User: A lysine on a helix of this DUF4286 domain-containing protein, from unclassified Ignavibacteriales, meets both chains of an antibody Fv. What holds it there?

The target sequence is: MIYYKVNISLNKNIENKWLDWMNKIHVPEVLNTGYFLGHKILKNIQPENDQDKVEYTIMYECESINKYLEYSVKAAPELQKKHTELFKGTFTANREILEAI

The starting Fv is: VH: QVQLQQPGAELVKPGASVKLSCKASGYTSPFALDHWVKQRPGHGLEWIGEIVPILDIINYNEKIQKKATLTADKSSSTAFMQLSSLTSEDSAVYYCARQDPKYDSYVWGAGTTVTVSS VL: DILLTQSPAILSVSPGERVSFSCRASQSVSRFLHWYQQRTNGSPRLLIKYATTLDSGIPSRFSGSGSGTDFTLSINSVESEDIANYYCQQSFGPTSTFGSGTKLEIK

The two are predicted to dock like this:
């Protein structure tokens, strides 16, 4: 089992708008590509965030590394472009690929 | 600008095989995708499959019997499609197209006209 | 298995008129829907990518709209060079499909 982990740091003032968009639009679009089996959105509680930032982790469950790599080439660029267009200048992101042992 | 070169025509006999080439010239990323599309005379476009050579990803149209085999030579930036056990229904123009998400490009070749005749 | 239904099969319009092409997917393809022009004896030419984005070098009279299952290609003032077949294509997931096409004729 492969986990696609997206770590996001947001300005606090956009948190509710971002969560609403993530739950109603972005995550459904990612899941509907058919590359992922499920997801979870986690708010980072510790260590405590900067005074103006909140941090989130999105975990997508993926059957295999090949399914993830196909997603990364065929769908991810467009879906990430939309996120960047909506939230430019208000977030940072990094990504990790993890394997369940 | 990427350009795709395909041979103009192939004349082949029923039951034979043919290997069609699609050579890219110009700047592309290693993660580009090569698509193959069939068009019979007077018909629309039919997607055959795609290949991402560096990832060894190959996807075929699930409704088509395994008529086609997709390969690539990364060193020459050339994609190939082999068509086997040819019949008159395989007479068509076969296009290749290259999609490069890094450079936001999607380019088509001029197509190869395959004629299967006895 | 995602089917794309294009309607109508033939559009016949006068020069300068606005025309719209319809493409409907059997299930959601999100924004992964593209539009192509193919003139007689020509290769397909990408017009619109990801439902709404004009490809480089395509005239601004072309536009695309929609998301999910219902998509529209529009030409706001048809020119004689626009006589062609128009195809939609979905690239959602591992397999792709094309619509059956709509032929544009100029009266």
């Amino acid at each position: 089992m492969i986990y696609y982990k997206v770590n996001i740091s947001l300005n606090k003032n956009i948190e509710n708008k971002w969560l609403d968009w993530m739950n109603k639009i972005h995550v459904p679009e990612v899941l509907n590509t058919g590359y992922f089996l499920g997801h979870k959105i986690l708010k980072n509680i510790q260590p405590e965030n900067d005074q103006d930032k909140v941090e989130y982790t999105i975990m997508y469950e993926c059957e295999s590394i090949n399914k993830y790599l196909e997603y990364s080439v065929k769908a991810a660029p467009e879906l990430q472009k939309k996120h960047t267009e909506l939230f430019k200048g208000t977030f940072t992101a990094n990504r990790e690929i993890l394997e369940a042992i | 600008q990427v350009q795709l070169q395909q041979p103009g025509a192939e004349l082949v006999k029923p039951g034979a095989s043919v290997k069609l080439s699609c050579k890219a010239s110009g700047y592309t990323s290693p993660f580009a995708l090569d698509h193959w599309v069939k068009q019979r005379p007077g018909h629309g476009l039919e997607w055959i499959g795609e290949i991402v050579p560096i990832l060894d990803i190959i996807n075929y149209n699930e409704k088509i019997q395994k008529k086609a085999t997709l390969t690539a030579d990364k060193s020459s930036s050339t994609a190939f499609m082999q068509l086997s056990s040819l019949t008159s229904e395989d007479s068509a123009v076969y296009y290749c197209a290259r999609q490069d998400p890094k450079y936001d490009s999607y380019v088509w070749g001029a197509g190869t006209t395959v004629t299967v005749s006895s | 298995d995602i089917l794309l239904t294009q309607s109508p099969a033939i559009l016949s319009v006068s020069p300068g008129e606005r025309v719209s092409f319809s493409c409907r997917a059997s299930q959601s393809v999100s924004r992964f829907l593209h539009w192509y022009q193919q003139r007689t004896n020509g290769s397909p030419r990408l017009l619109i990518k990801y439902a709404t984005t004009l490809d480089s070098g395509i005239p601004s009279r072309f536009s695309g709209s929609g998301s999910g299952t219902d998509f529209t290609l529009s030409i706001n003032s048809v020119e004689s060079e626009d006589i062609a077949n128009y195809y939609c294509q979905q690239s959602f997931g591992p397999t792709s499909t094309f619509g059956s096409g709509t032929k544009l004729e100029i009266k």

Advisor: With each chain numbered sequentially, that is target Lys74. It forms a salt bridge with VH Glu50 and hydrogen bonds with the backbone of VL Gly93 and Pro94. Around it lies a mostly helical surface, where acidic Glu29, Glu70 and Glu78 mix with nonpolar Leu69, Val73 and Leu79. All structures and outcomes here are computed predictions, untested by experiment.

User: In CDR-L3, VL Phe92 rests against target Asn32 and Thr33. What does Phe92 to Asn do?

Advisor: Predicted affinity increases, making this mutant the current lead. VL Asn92 hydrogen bonds to the backbone of target Asn32, which also gains hydrogen bonds from VL Ser28 and Ser30. A small amide probably suits this polar patch better than an aromatic ring.

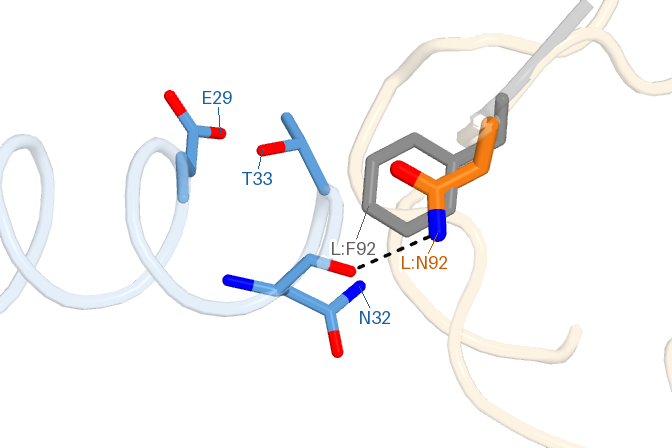
VL Phe92 to Asn beside target Glu29, Asn32 and Thr33, with the old side chain gray, the new one orange and target residues blue. These views use one predicted model apiece and draw its polar contacts as dashes; the text follows the consensus of the predictions, so the two can differ.

User: VH Pro101, in CDR-H3, only grazes target Val73 and Pro77. What about Pro101 to Ala?

Advisor: Predicted affinity decreases, so proline stays. The alanine sits against target Pro77, and VH Val52 reaches Val73. Those contacts don't explain the loss; perhaps proline's ring helps shape the loop.

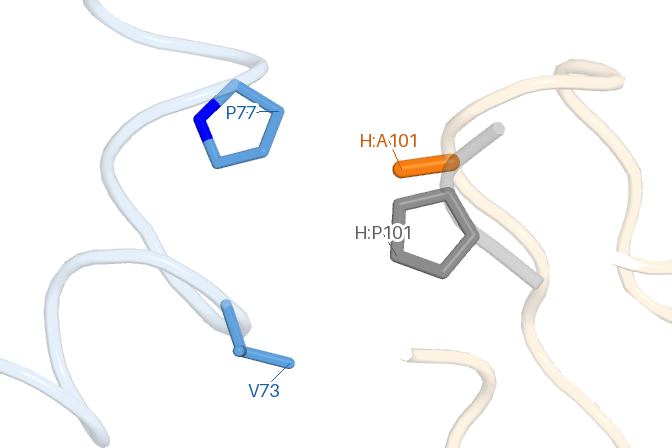
VH Pro101 to Ala near target Val73 and Pro77.

User: VH Ile57, in CDR-H2, lies against target Glu70. How does Ile57 to Tyr fare?

Advisor: It brings a large decrease in predicted affinity, and no reliable binding arrangement emerges. The ring may be too bulky for the space beside this helix.

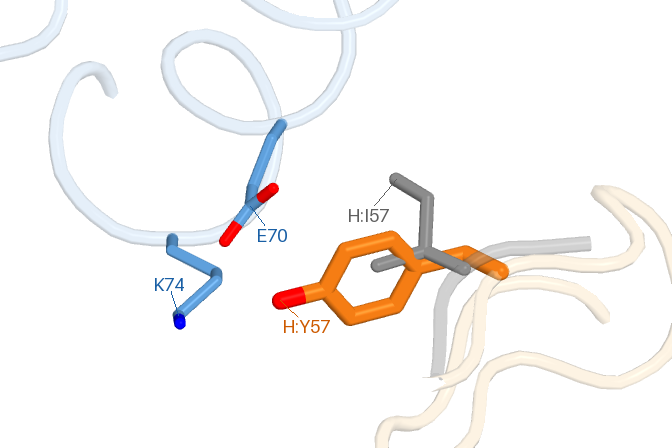
VH Ile57 to Tyr, overlaid near target Glu70 and Lys74.

User: Suppose VH Glu50 to Trp, VL Ser30 to His and VL Pro94 to Phe come together. Glu50 pairs with target Lys74 while sitting near Glu70, Ser30 contacts Glu29 and Asn32, and Pro94's backbone bonds to Lys74.

Advisor: Predicted affinity decreases sharply, and the complex cannot be placed with confidence. Tryptophan cannot keep the salt bridge, and each replacement adds bulk, but their effects can't be separated.

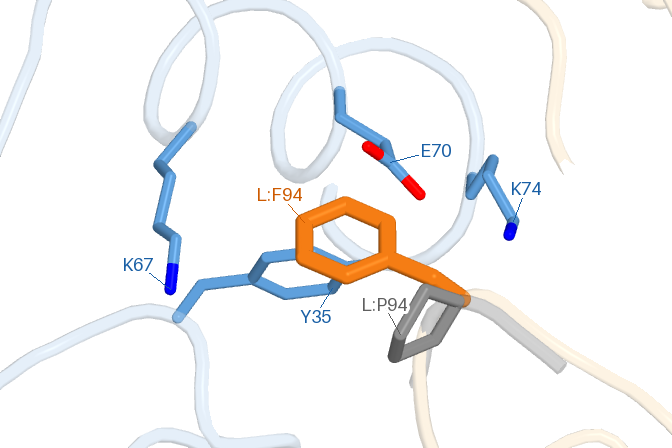
VL Pro94 to Phe, overlaid near target Tyr35, Lys67, Glu70 and Lys74.

User: VH Leu55 leans on target Leu69. What happens with Leu55 to Ala?

Advisor: The mutant becomes the current lead, with an increase in predicted affinity. Alanine touches both Leu69 and Glu70, while VH Ile54 picks up target Val73 and VH Ile57 picks up Asn66. The shorter side chain seems to let CDR-H2 settle closer to the helix.

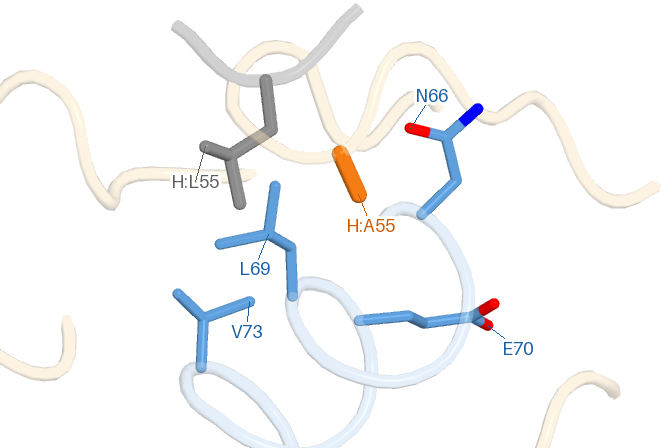
VH Leu55 to Ala with target Asn66, Leu69, Glu70 and Val73.

User: VH Asp104 has no consistent contact with the target. And Asp104 to Met?

Advisor: Predicted affinity decreases steeply, leaving the binding geometry uncertain. Direct contacts offer no explanation, though the aspartate might support the conformation of CDR-H3.

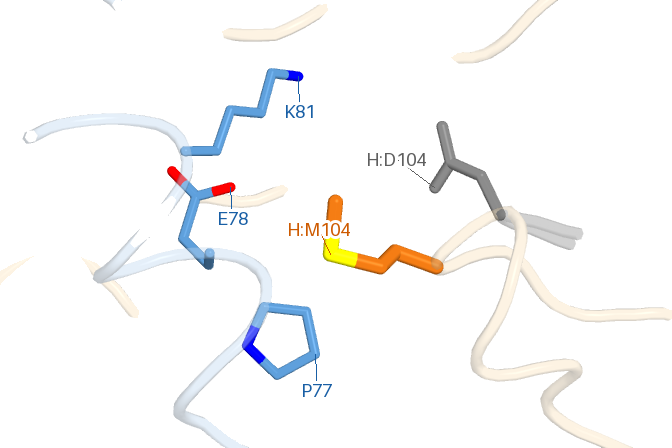
VH Asp104 to Met, overlaid near target Pro77, Glu78 and Lys81.

User: In CDR-L2, VL Tyr50 lies against target Glu78. What comes of Tyr50 to Leu?

Advisor: A large decrease in predicted affinity. Leucine still touches Glu78, but VL Arg31 loses its salt bridge and packing with that glutamate, and VL Pro94 loses contact with target Tyr35. The tyrosine may hold Glu78 where the arginine can reach it.

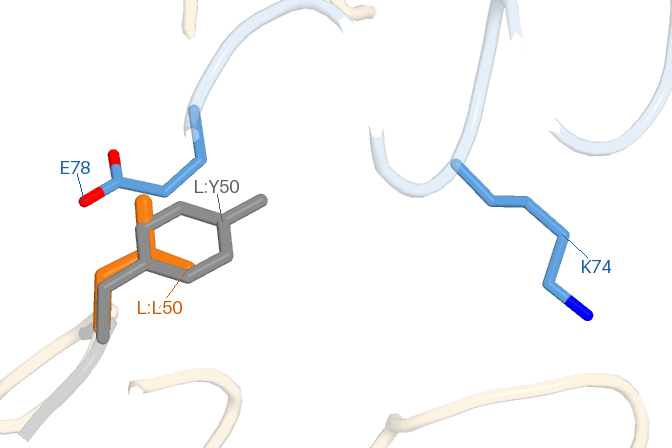
VL Tyr50 to Leu near target Lys74 and Glu78.

User: VH Ile54 now sits on target Val73. How about Ile54 to Asn?

Advisor: Predicted affinity decreases greatly. The Fv adopts a different pose, with the asparagine just brushing target Pro28. A polar amide is probably a poor partner for the nonpolar Val73.

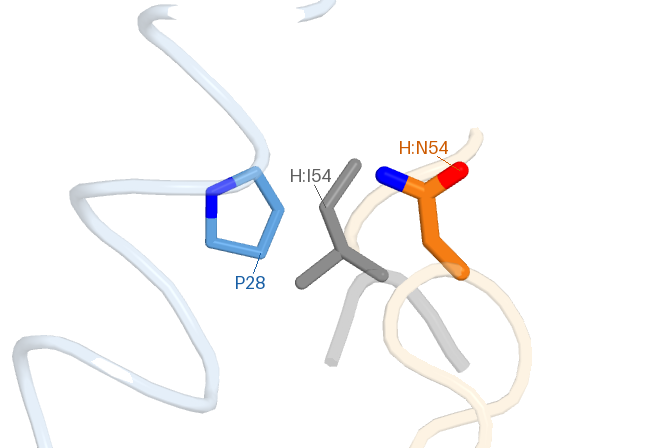
VH Ile54 to Asn, with the binders superimposed near target Pro28.

User: VH Ala55 contacts target Leu69 and Glu70. What does Ala55 to Gly give?

Advisor: Here predicted affinity decreases heavily, with no dependable pose. Glycine removes the methyl group and loosens the backbone. Since alanine also outperforms leucine, the position appears to want a small side chain that still makes contact.

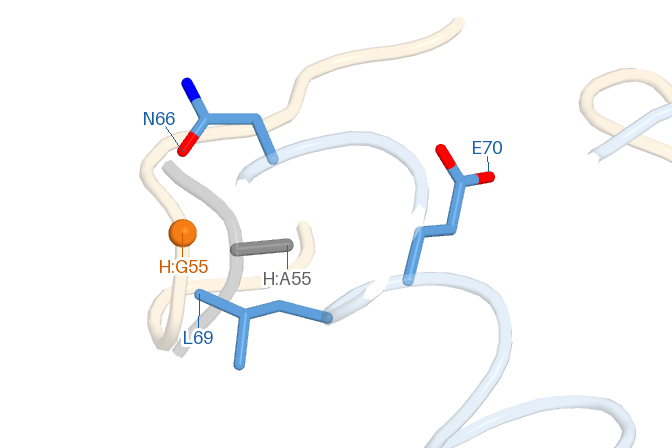
VH Ala55 to Gly beside target Asn66, Leu69 and Glu70.

User: In CDR-H1, VH Leu33 presses against target Lys74. What about Leu33 to Asp?

Advisor: The decrease in predicted affinity is large. The Fv shifts to another pose, where the aspartate skims target Lys24. Although an acid might seem a match for Lys74, leucine probably covers the lysine's hydrocarbon stem, and VH Glu50 already pairs with its charge.

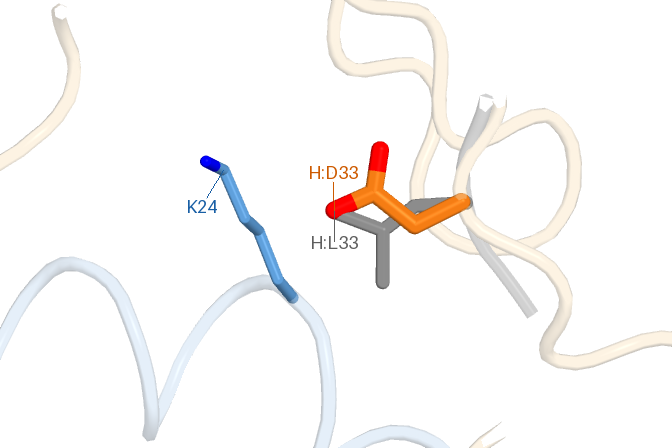
VH Leu33 to Asp, with the binders superimposed near target Lys24.

User: Consider VH Phe31 to Glu, VH Leu33 to Val and VL Pro94 to Arg together. Phe31 touches target Val73, Leu33 touches Lys74, and Pro94 meets Tyr35 and bonds through its backbone to Lys74.

Advisor: Predicted affinity increases, and all three pass into the current lead. VH Glu31 keeps the Val73 contact, VH Val33 lightly touches Val73 and Lys74, and VH Val52 gains Glu70. VL Arg94 stays on Tyr35 and gives up the backbone bond, but forms a salt bridge with Glu70, despite the like charge of target Lys67 nearby. That bridge could help, though no replacement can be credited alone.

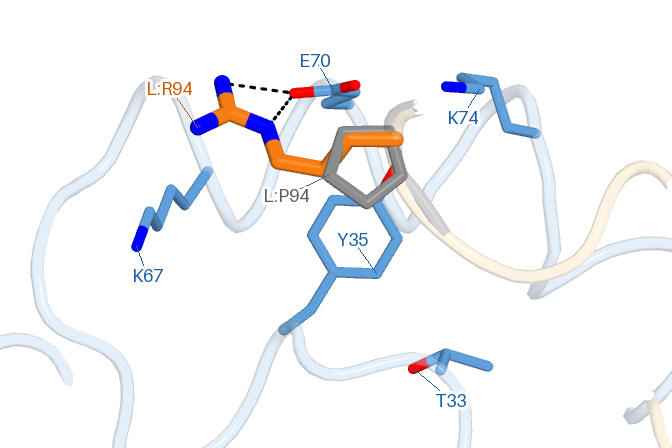
VL Pro94 to Arg among target Thr33, Tyr35, Lys67, Glu70 and Lys74.

User: VH Val52 touches target Glu70, VL Phe32 rests on Ala75 and Leu79, and the VL Gly93 backbone bonds to Tyr35 and Lys74. What if Val52 to Asn, Phe32 to Tyr and Gly93 to Tyr are combined?

Advisor: Predicted affinity decreases drastically, and no trustworthy arrangement is found. A ring replacing glycine could crowd those backbone bonds, and the other replacements add polarity to packing contacts. Which matters most is unresolved.

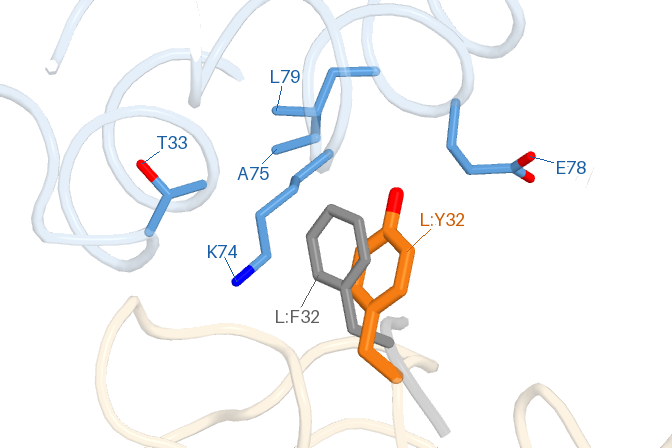
VL Phe32 to Tyr near target Thr33, Lys74, Ala75, Glu78 and Leu79.

User: In the current lead, VH Pro101 nestles against target Val73 and Pro77. How does Pro101 to Met do?

Advisor: It causes a large decrease in predicted affinity. The Fv relocates, with methionine against target Asp20, Trp21, Lys24 and Ile25, and a backbone hydrogen bond to Lys17. Both alanine and methionine fall short, which suggests that proline's rigidity matters.

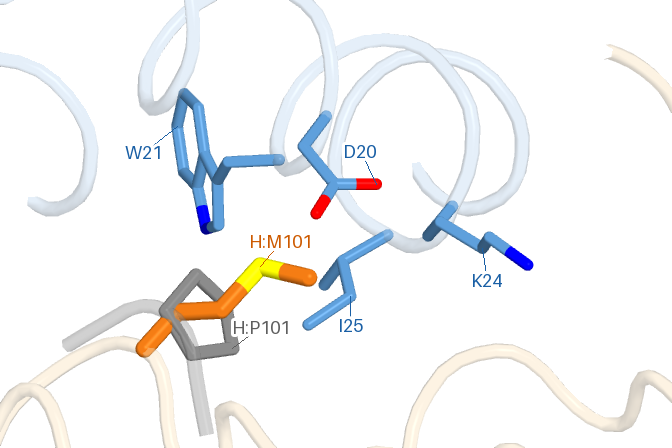
VH Pro101 to Met, with the binders superimposed near target Asp20, Trp21, Lys24 and Ile25.

User: Take Glu31 to Phe, Ile57 to His and Asn59 to His, all in VH. Glu31 touches target Val73, Ile57 touches Asn66 and Glu70, and Asn59 hydrogen bonds to Glu70.

Advisor: Predicted affinity decreases sharply, without a well-defined complex. Earlier leads accommodate Phe31, so histidines crowding Glu70 are the likelier cause, but this mutant doesn't isolate them.

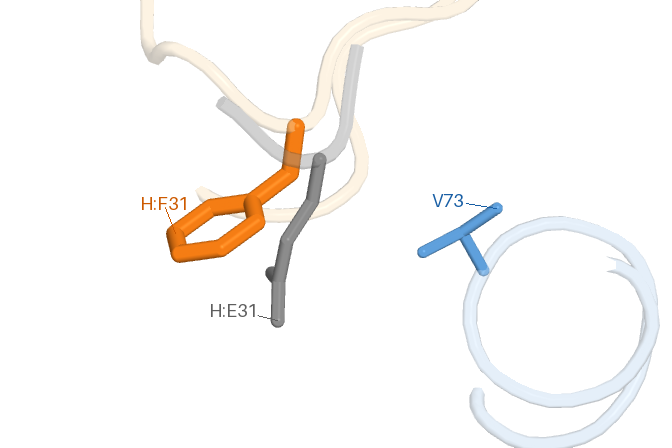
VH Glu31 to Phe, overlaid near target Val73.

User: And VH Ile57 to Thr alone, at that same contact with target Asn66 and Glu70?

Advisor: With threonine, predicted affinity increases, and the replacement is kept. It preserves both contacts and adds a hydrogen bond to Glu70. Branched like isoleucine but smaller, it likely delivers a hydroxyl where tyrosine's ring cannot fit.

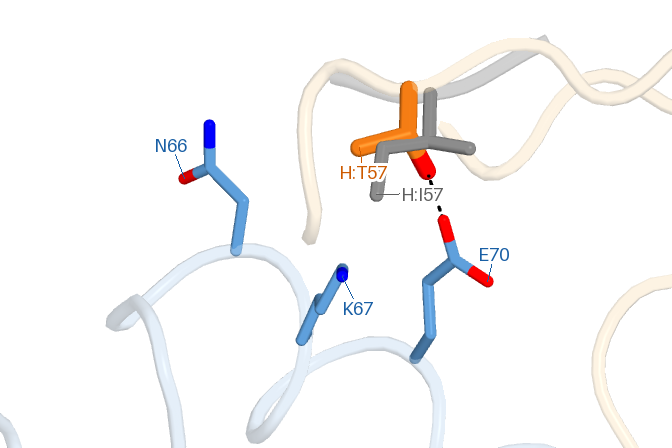
VH Ile57 to Thr beside target Asn66, Lys67 and Glu70.

User: Which design comes out best overall?

Advisor: That Thr57 mutant, which also carries VH Glu31, Val33 and Ala55, and VL Asn92 and Arg94. Its predicted affinity is far above the starting Fv's, and its interface is modelled with confidence.

Its sequence is: VH: QVQLQQPGAELVKPGASVKLSCKASGYTSPEAVDHWVKQRPGHGLEWIGEIVPIADTINYNEKIQKKATLTADKSSSTAFMQLSSLTSEDSAVYYCARQDPKYDSYVWGAGTTVTVSS VL: DILLTQSPAILSVSPGERVSFSCRASQSVSRFLHWYQQRTNGSPRLLIKYATTLDSGIPSRFSGSGSGTDFTLSINSVESEDIANYYCQQSNGRTSTFGSGTKLEIK

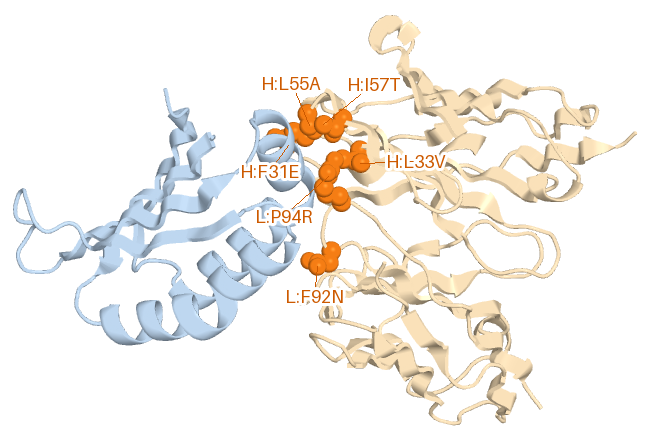
The whole final complex, with the target pale blue, the binder pale orange and side chains that differ from the start as orange spheres.

User: So what does this target want from a binder?

Advisor: The predictions favor polar partners for its charged residues. Target Lys74 pairs with VH Glu50 and the VL Gly93 backbone. Target Glu70 takes hydrogen bonds from VH Thr57 and Asn59 and a salt bridge from VL Arg94. VL Arg31 bridges target Glu29 and Glu78, apparently helped by the ring of VL Tyr50, while a small amide at VL 92 suits target Asn32.

Nonpolar contacts complete the fit: VH Ala55 on target Leu69, VH Ile54 on Val73, a rigid VH Pro101 by Pro77, and VL Phe32 on Ala75 and Leu79.

The predictions argue against rings at VH 57, glycine at VH 55, asparagine at VH 54, aspartate at VH 33 and leucine at VL 50. They also favor keeping VH Pro101 and Asp104, even though the aspartate makes no lasting contact with the target.